# Nanobody design against a PepSY domain-containing protein

The target was a PepSY domain-containing protein from Pseudomonadota.

Target sequence: MKIRYIAVATAALLFTGAAVAGPQCTDAPQSEWMSQDTMKQNLDDQGYTIKKFKVTSGNCYEIYGMDKGGVKVEIYFNPVNGEVIKEERDD

Starting nanobody, numbered sequentially along the chain: QVKLEESGGGSVQTGGSLRLTCAASGRTSRIKQMGWFRQAPGKEREFVSGINLKSGSTGYADSVKGRFTISRDNAKNTVDLQMNSLKPEDTAIYYCAASLSSSSLTRRLGYFYWGQGTQVTVSS

Structure prediction before any mutation:
């Protein structure tokens, strides 16, 4: 009589305790997003200096740079509609 | 994806009236709010008036309250600015702007589509 072990693969749901890196902006597919060039041109036209422009894991356009007055800013935009989701200013 | 064209600018004497029209084309169904900003020579571009296209809620800069009226025609994808009792201080290039969000009527950062502007000149 062969003894069969049933291996129960326990899928541990690991909640990675890492801090959330940034906000969640949209679930929309990238085909619905404003182009990066549209976003960058609008910010440049308003006098922003863009130091970094990133697409985040939360589906945001993240801008790091300076506003027209030279104030350091970090801004997360919803790429679908341009809504400011989070903004940090160093003023 | 969204294009804005202003019309109706010109010259008028103090106390006169002008009506500006902004026509939106392209992917206009995504526009949530539209507004007017103005820029006088040597000054920053400033908010004049805005309208939420869904609710019809409006906002005005203090300097134009009671004299300017913003209105919309969603069927034509237009927004008008009726400017009455014009003063020399109203002289500026007037820009139409559109936002795909409705978070703030007055904040320039939230407006991502702009027209080329139309000149309004009010002589004394």
């Amino acid at each position: 009589m062969k003894i069969r072990y049933i291996a129960v693969a326990t899928a541990a749901l690991l909640f990675t305790g890492a801090a959330v890196a940034g906000p969640q902006c949209t679930d929309a597919p990238q085909s619905e997003w404003m182009s990066q060039d549209t976003m960058k041109q609008n910010l440049d036209d308003q006098g922003y200096t863009i130091k970094k422009f990133k697409v985040t894991s939360g589906n945001c356009y993240e801008i790091y740079g300076m506003d027209k007055g030279g104030v350091k800013v970090e801004i997360y935009f919803n790429p679908v509609n341009g809504e400011v989701i989070k903004e940090e200013r160093d003023d | 994806q969204v294009k804005l064209e202003e019309s109706g600018g010109g010259s008028v004497q103090t106390g006169g009236s002008l009506r500006l029209t902004c026509a939106a084309s392209g992917r206009t169904s995504r526009i949530k709010q539209m507004g007017w900003f103005r820029q006088a020579p040597g000054k920053e571009r400033e908010f004049v008036s805005g309208i939420n296209l869904k609710s019809g809620s409006t906002g005005y800069a203090d300097s134009v309250k009671g004299r300017f009226t913003i209105s919309r025609d969603n069927a034509k994808n237009t927004v008008d600015l009726q400017m009455n009792s014009l003063k020399p201080e109203d002289t500026a290039i007037y820009y139409c702007a559109a936002s795909l969000s409705s978070s703030s009527l007055t904040r320039r950062l939230g407006y991502f589509y702009w027209g080329q502007g139309t000149q309004v000149t009010v002589s004394s």

All structures and effects on binding described here came from computation rather than measurement.

Step 1. Arginine in place of Tyr111, in the nanobody's CDR3 loop, was predicted to be harmful. Neither the starting design nor the variant could be placed reliably on the target, so no contacts explained the cost of trading an aromatic ring for a positive charge. Tyr111 stayed.

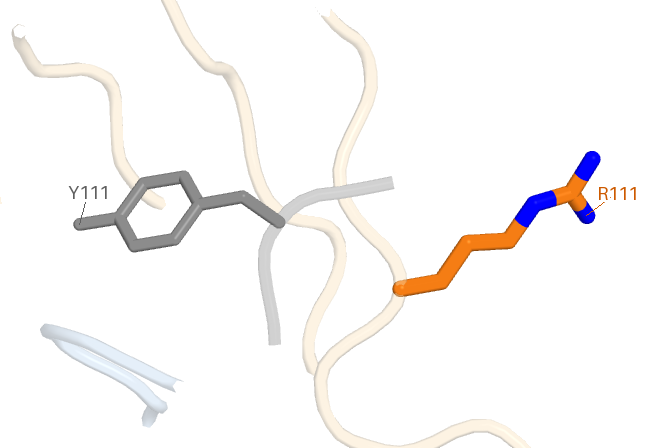
Arginine in place of Tyr111, with the old binder laid onto the new pose, the old side chain gray and the new one orange; target residues, blue in close-ups, are too distant to appear. The close-ups each come from a single predicted structure, whose polar contacts are dashed; the text counts only contacts that most of the models share.

Step 2. Glutamine in place of Gly110, also in CDR3, gave a better predicted binder. Unlike the starting design, it settled into a definite position, with Gln110 hydrogen bonding to the backbone of target Gly82 and resting against target Glu83. The added side chain probably gave CDR3 a foothold on this target loop. This became the best design so far.

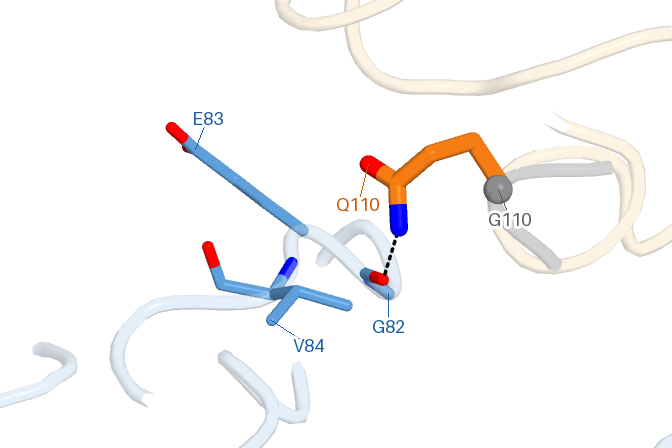
Glutamine in place of Gly110, with target Gly82, Glu83 and Val84.

Step 3. Isoleucine in place of CDR3 Leu109 was predicted to be harmless, with no clear gain. Leucine lay against the target's hydrophobic Tyr48, Phe77 and Val84. Isoleucine kept these contacts, reached target Leu43 and made a main-chain hydrogen bond to target Gln46, while the binder's Arg108 lost its bond to the backbone of target Asp45. Either aliphatic side chain seemed to suit the patch, and Leu109 was retained.

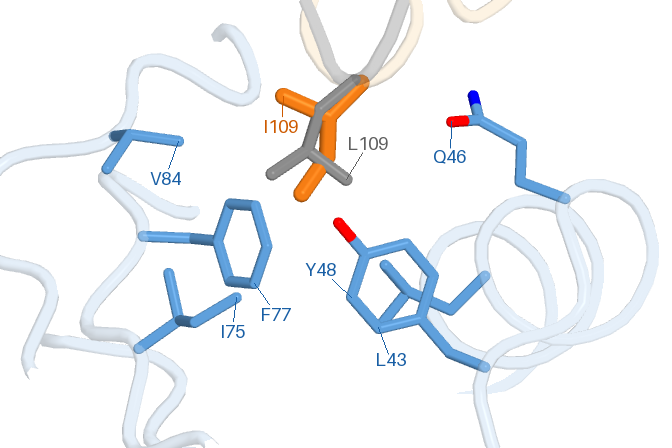
Isoleucine in place of Leu109, with target Leu43, Gln46, Tyr48, Phe77 and Val84.

Step 4. With phenylalanine in place of Gln110, the design badly underperformed in silico. Glutamine had bonded to the backbone of target Gly82 and touched Glu83, whereas the variant had no dependable binding position. A rigid ring may have been too bulky for the space beside this target loop. The edit was dropped.

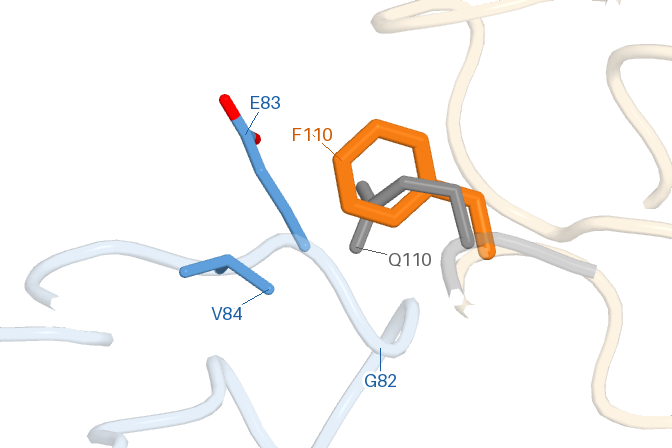
Phenylalanine in place of Gln110, with target Gly82, Glu83 and Val84.

Step 5. Threonine in place of CDR3 Arg108 left predicted binding about the same. Arginine had hydrogen bonded to the backbone of target Asp45, lain against the helix residue Gln46 and bonded to it through its own main chain. Threonine kept the main-chain bond and added a side-chain bond to Gln46, suggesting that the positive charge was dispensable. The edit was not adopted.

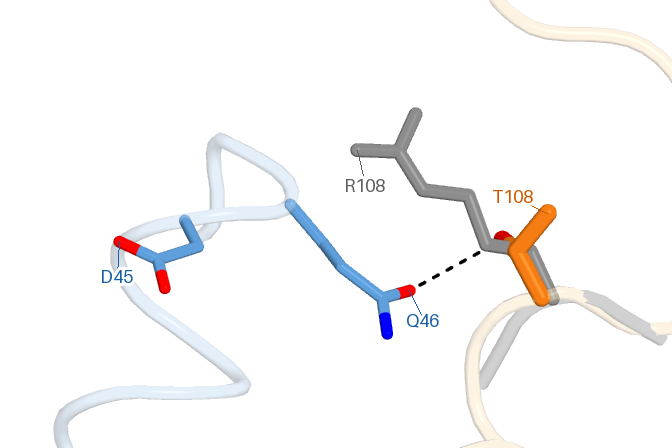
Threonine in place of Arg108, with target Asp45 and Gln46.

Step 6. Methionine in place of Arg108 was predicted to be helpful. Of arginine's contacts, only the main-chain hydrogen bond to target Gln46 survived, and the binder's framework residue Glu44 also lost touch with target Lys68. These losses did not explain the gain, though a long, uncharged side chain may have been easier to accommodate beside the helix. Met108 joined Gln110 in the best design so far.

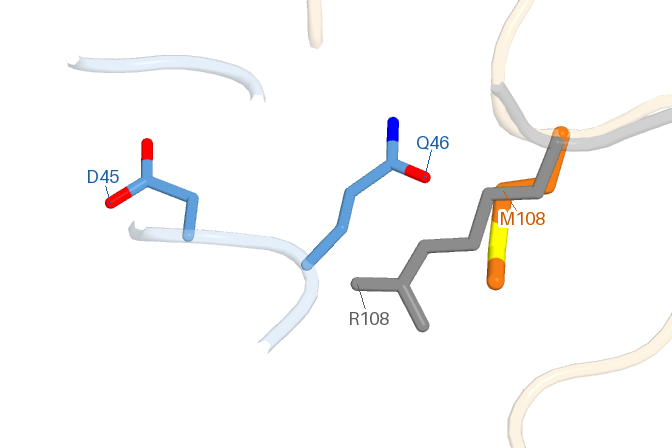
Methionine in place of Arg108, with target Asp45 and Gln46.

Step 7. Methionine in place of Leu100, glutamine in place of Arg107 and lysine in place of Tyr113, all in CDR3, made a far poorer predicted binder. Leu100 had contacted target Met34 and Asn81, Arg107 had formed a salt bridge with target Glu87, and Tyr113 had grazed target Met34 and Thr38. The variant could not be positioned with confidence. Losing the charge pair was a plausible cause, but the edits were not separated, and none was kept.

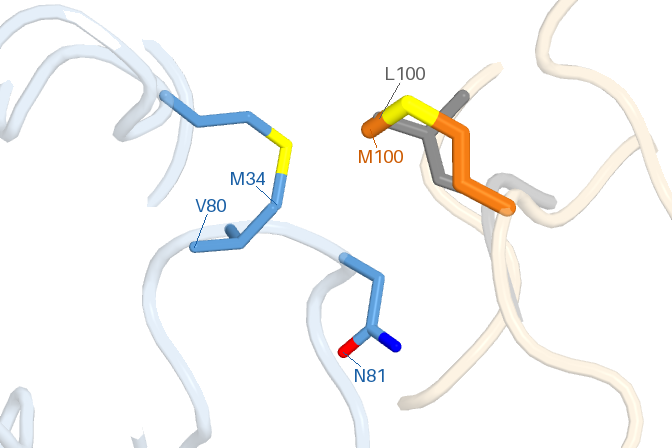
Methionine in place of Leu100, with target Met34, Val80 and Asn81.

Step 8. Glycine in place of Gln110, restoring the original residue, underperformed in silico. Glutamine had been hydrogen bonding to the backbone of target Gly82 and Val84 and leaning on Glu83, while glycine made no lasting contact. This supported the idea that position 110 needed a side chain to engage the target loop. Gln110 remained.

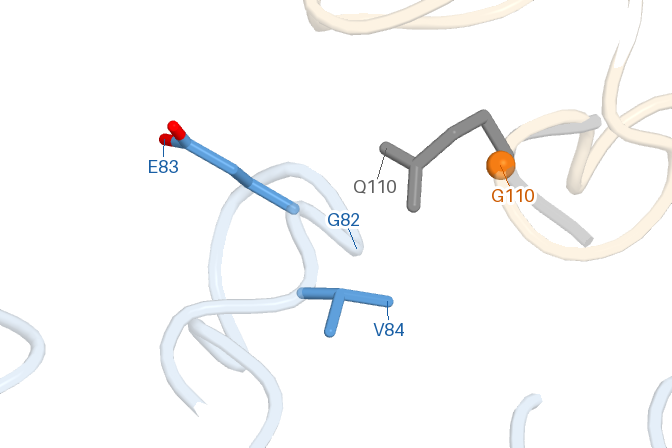
Glycine in place of Gln110, with target Gly82, Glu83 and Val84.

Step 9. Leucine in place of Arg107, histidine in place of Met108 and leucine in place of Phe112 were together predicted to be very harmful. Before these CDR3 edits, Arg107 paired with target Glu87, the Met108 main chain bonded to target Gln46, and Phe112 nestled among target Met34, Met39, Asn42, Phe77 and Gly82. Afterwards the binding position was uncertain. Removing the charge or shrinking the well-surrounded aromatic side chain could each have mattered, but no single edit could be blamed. All were discarded.

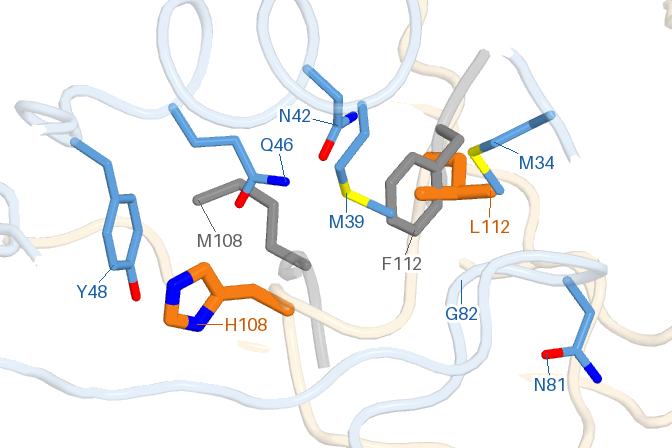
Leucine in place of Phe112 and histidine in place of Met108, with target Met34, Met39, Asn42, Gln46 and Gly82.

Step 10. A design with glutamine in place of Ser101, glycine in place of Ser103 and phenylalanine in place of Tyr113 was a much poorer predicted binder. Both CDR3 serines had touched target Glu83, Ser101 also met Asn81, and Tyr113 only brushed target Met34 and Thr38. No reliable complex emerged for the variant. Crowding at 101 or extra flexibility at 103 might have unsettled CDR3, though the individual effects were unknown. The set was rejected.

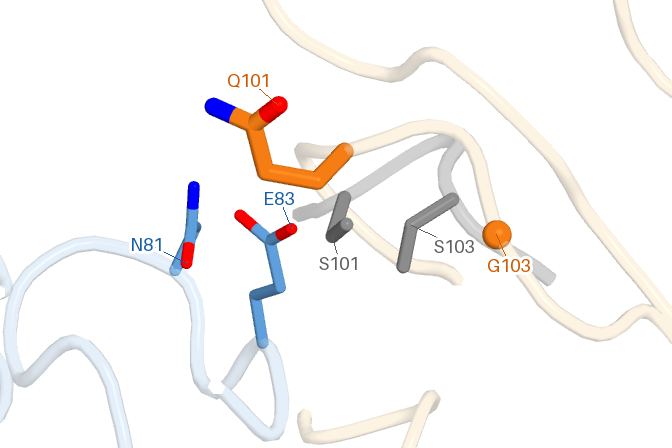
Glutamine in place of Ser101 and glycine in place of Ser103, with target Asn81 and Glu83.

Step 11. Alanine in place of Ser101 was predicted to be neutral. Like serine, it sat against target Asn81 and Glu83, so the hydroxyl appeared unnecessary. Elsewhere, binder Glu44 regained target Lys68 and binder Tyr113 moved against target Met34, while binder Ser103 slipped away from Glu83. The best design so far was unchanged.

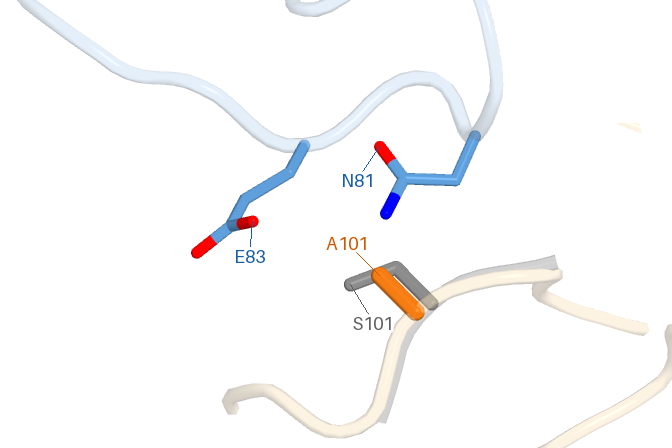
Alanine in place of Ser101, with target Asn81 and Glu83.

Step 12. With glutamate in place of Leu100, alanine in place of Ser101 and isoleucine in place of Leu109, the design outperformed the best design so far in silico. Position 100 kept target Asn81 but lost Met34, and position 101 kept target Glu83 but lost Asn81. Ile109 added target Leu43 and a main-chain bond to Gln46 to the existing contacts with Tyr48, Phe77 and Val84. Binder Gln110 also came to rest on Val84. The alanine and isoleucine had each been neutral alone, but that did not establish glutamate as the cause, since the edits could have acted together. All three were carried forward.

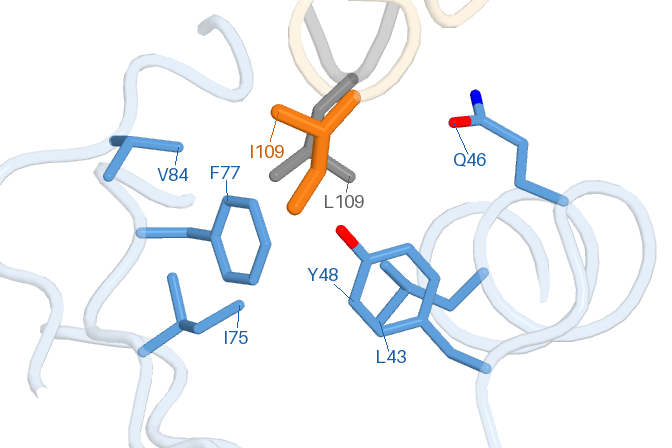
Isoleucine in place of Leu109, with target Leu43, Gln46, Tyr48, Phe77 and Val84.

Step 13. Valine in place of Ile31, in CDR1, made no real difference to predicted binding. Neither residue touched the target consistently, which probably explained why trimming this side chain had so little effect. Ile31 stayed.

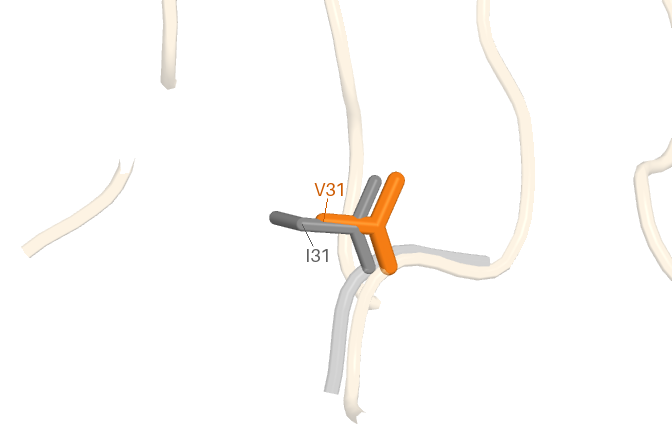
Valine in place of Ile31, with no target residue near enough to be drawn.

Step 14. Asparagine in place of Glu100 was predicted to be strongly harmful. Both residues contacted target Asn81, so the local contact did not account for the drop. Elsewhere, Arg30 in the binder's CDR1 lost its hydrogen bond to the backbone of target Val80, and binder Gln110 lost its bond to the backbone of Gly82. Asparagine may have shifted how the binder met this target loop. Glu100 was kept.

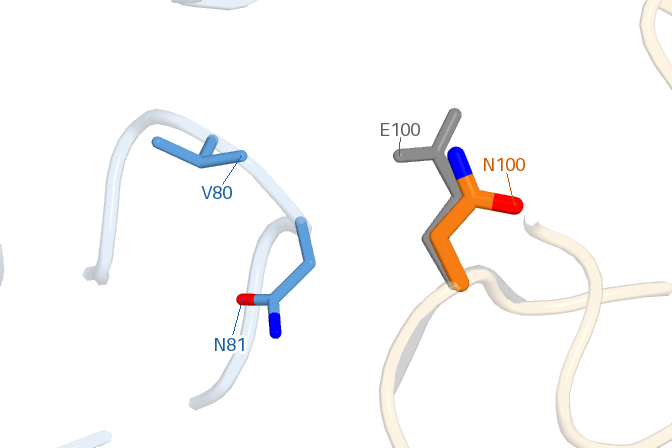
Asparagine in place of Glu100, with target Val80 and Asn81.

Step 15. Asparagine in place of Tyr111 produced a far poorer predicted binder, and was not taken up. Tyrosine had hydrogen bonded through its main chain to target Asn42 and Gln46, while the variant found no convincing position. Asparagine has the same main-chain groups, so those bonds alone did not explain the result. Since arginine had also fared poorly here, the ring may have helped hold CDR3 in shape.

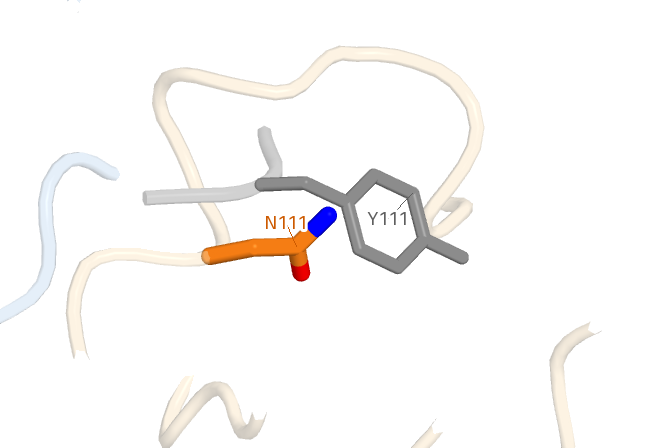
Asparagine in place of Tyr111, with no target residue near enough to be drawn.

Step 16. Leucine in place of Gln110 outperformed the best design so far in silico. Glutamine had bonded to the backbone of target Gly82 and touched Val84. Leucine gave up that bond and lay against both Glu83 and Val84. Meanwhile, the main chains of binder Ser102 and Ser103 and the Ser103 side chain formed new hydrogen bonds to Glu83. A medium-sized nonpolar residue apparently fitted well enough to let CDR3 close around the glutamate. Leu110 was carried forward.

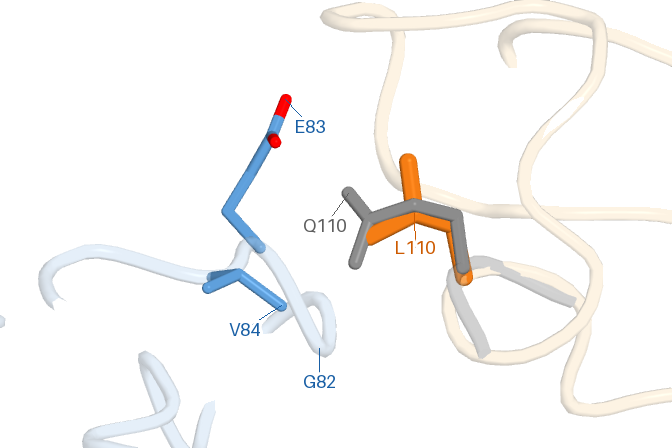
Leucine in place of Gln110, with target Gly82, Glu83 and Val84.

Step 17. Tyrosine in place of Phe112 underperformed severely in silico. Phenylalanine had been tucked against target Met34, Met39, Asn42 and Gly82, but with tyrosine the complex was no longer confidently modelled. The only addition was a hydroxyl, which suggested a snug, largely nonpolar site with no room or bonding partner for it. Phe112 was retained.

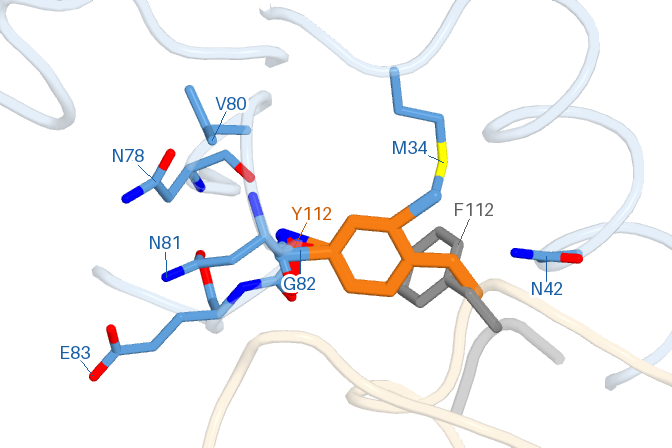
Tyrosine in place of Phe112, with target Met34, Asn42, Asn81 and Gly82 among the surrounding residues.

Step 18. Leucine in place of Glu100, a return to the starting residue, was predicted to be harmless but no better. Each touched target Asn81. The negative charge therefore seemed unnecessary, and the contacts left it unclear why leucine was tolerated when asparagine was not. The design kept Glu100.

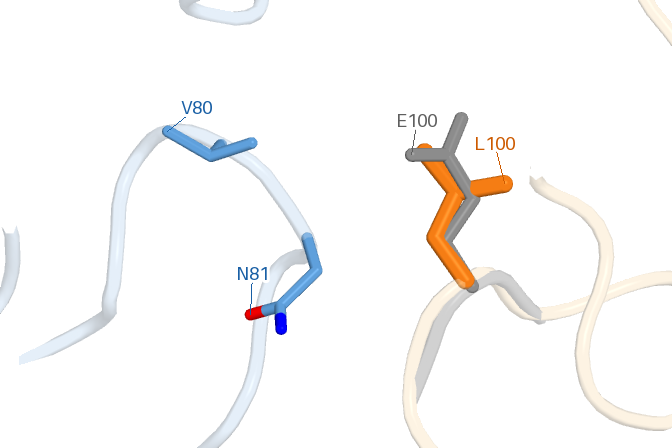
Leucine in place of Glu100, with target Val80 and Asn81.

Step 19. Tyrosine in place of Leu110 was predicted to be very harmful. Leucine had fitted against target Glu83 and Val84, whereas the variant lacked a trustworthy binding position. Together with the phenylalanine result, this suggested that an aromatic ring was too large for the site. The edit was discarded.

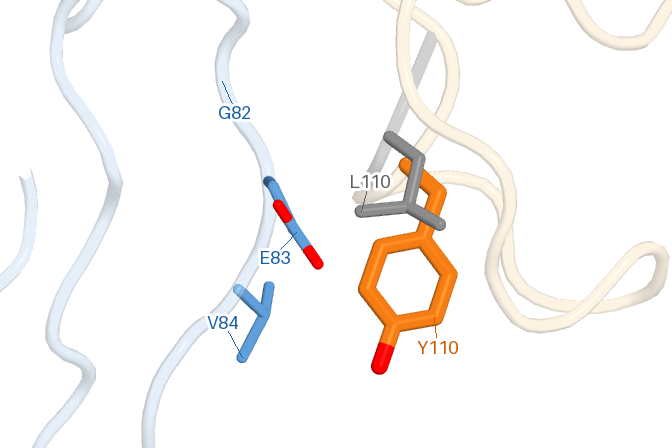
Tyrosine in place of Leu110, with target Gly82, Glu83 and Val84.

The best design overall came from step 16. It differed from the start by Glu100, Ala101, Met108, Ile109 and Leu110, all in CDR3, and was a far better predicted binder with a confidently modelled interface.

Final sequence: QVKLEESGGGSVQTGGSLRLTCAASGRTSRIKQMGWFRQAPGKEREFVSGINLKSGSTGYADSVKGRFTISRDNAKNTVDLQMNSLKPEDTAIYYCAASEASSSLTRMILYFYWGQGTQVTVSS

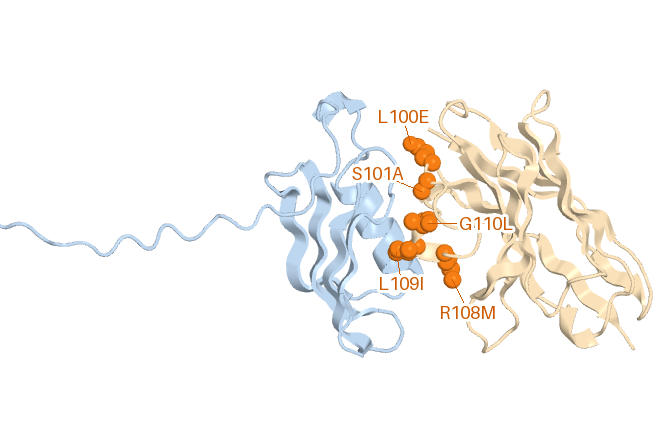
The final complex, with the target pale blue, the binder pale orange and the side chains that differ from the start as orange spheres.

The predictions favored a binder whose CDR3 spanned the target's helix from Met39 to Gln46 and its loop from Val80 to Val84. Nonpolar side chains formed the center: isoleucine or leucine at 109 against target Tyr48 and Phe77, leucine at 110 against target Glu83 and Val84, and phenylalanine at 112 against target Met34 and Met39. At 108, methionine was preferred to arginine, and the main chains of 108, 109 and 111 bonded to target Gln46.

Around that center, the favored design had binder Ser102 and Ser103 bonding to target Glu83, binder Arg30 bonding to the backbone of target Val80, and binder Arg107 paired with target Glu87, although none of these binder residues was edited alone. Serine or alanine served at 101, and glutamate or leucine at 100. The predictions argued against glycine or an aromatic ring at 110, tyrosine at 112, asparagine at 100, and replacing Tyr111 with arginine or asparagine.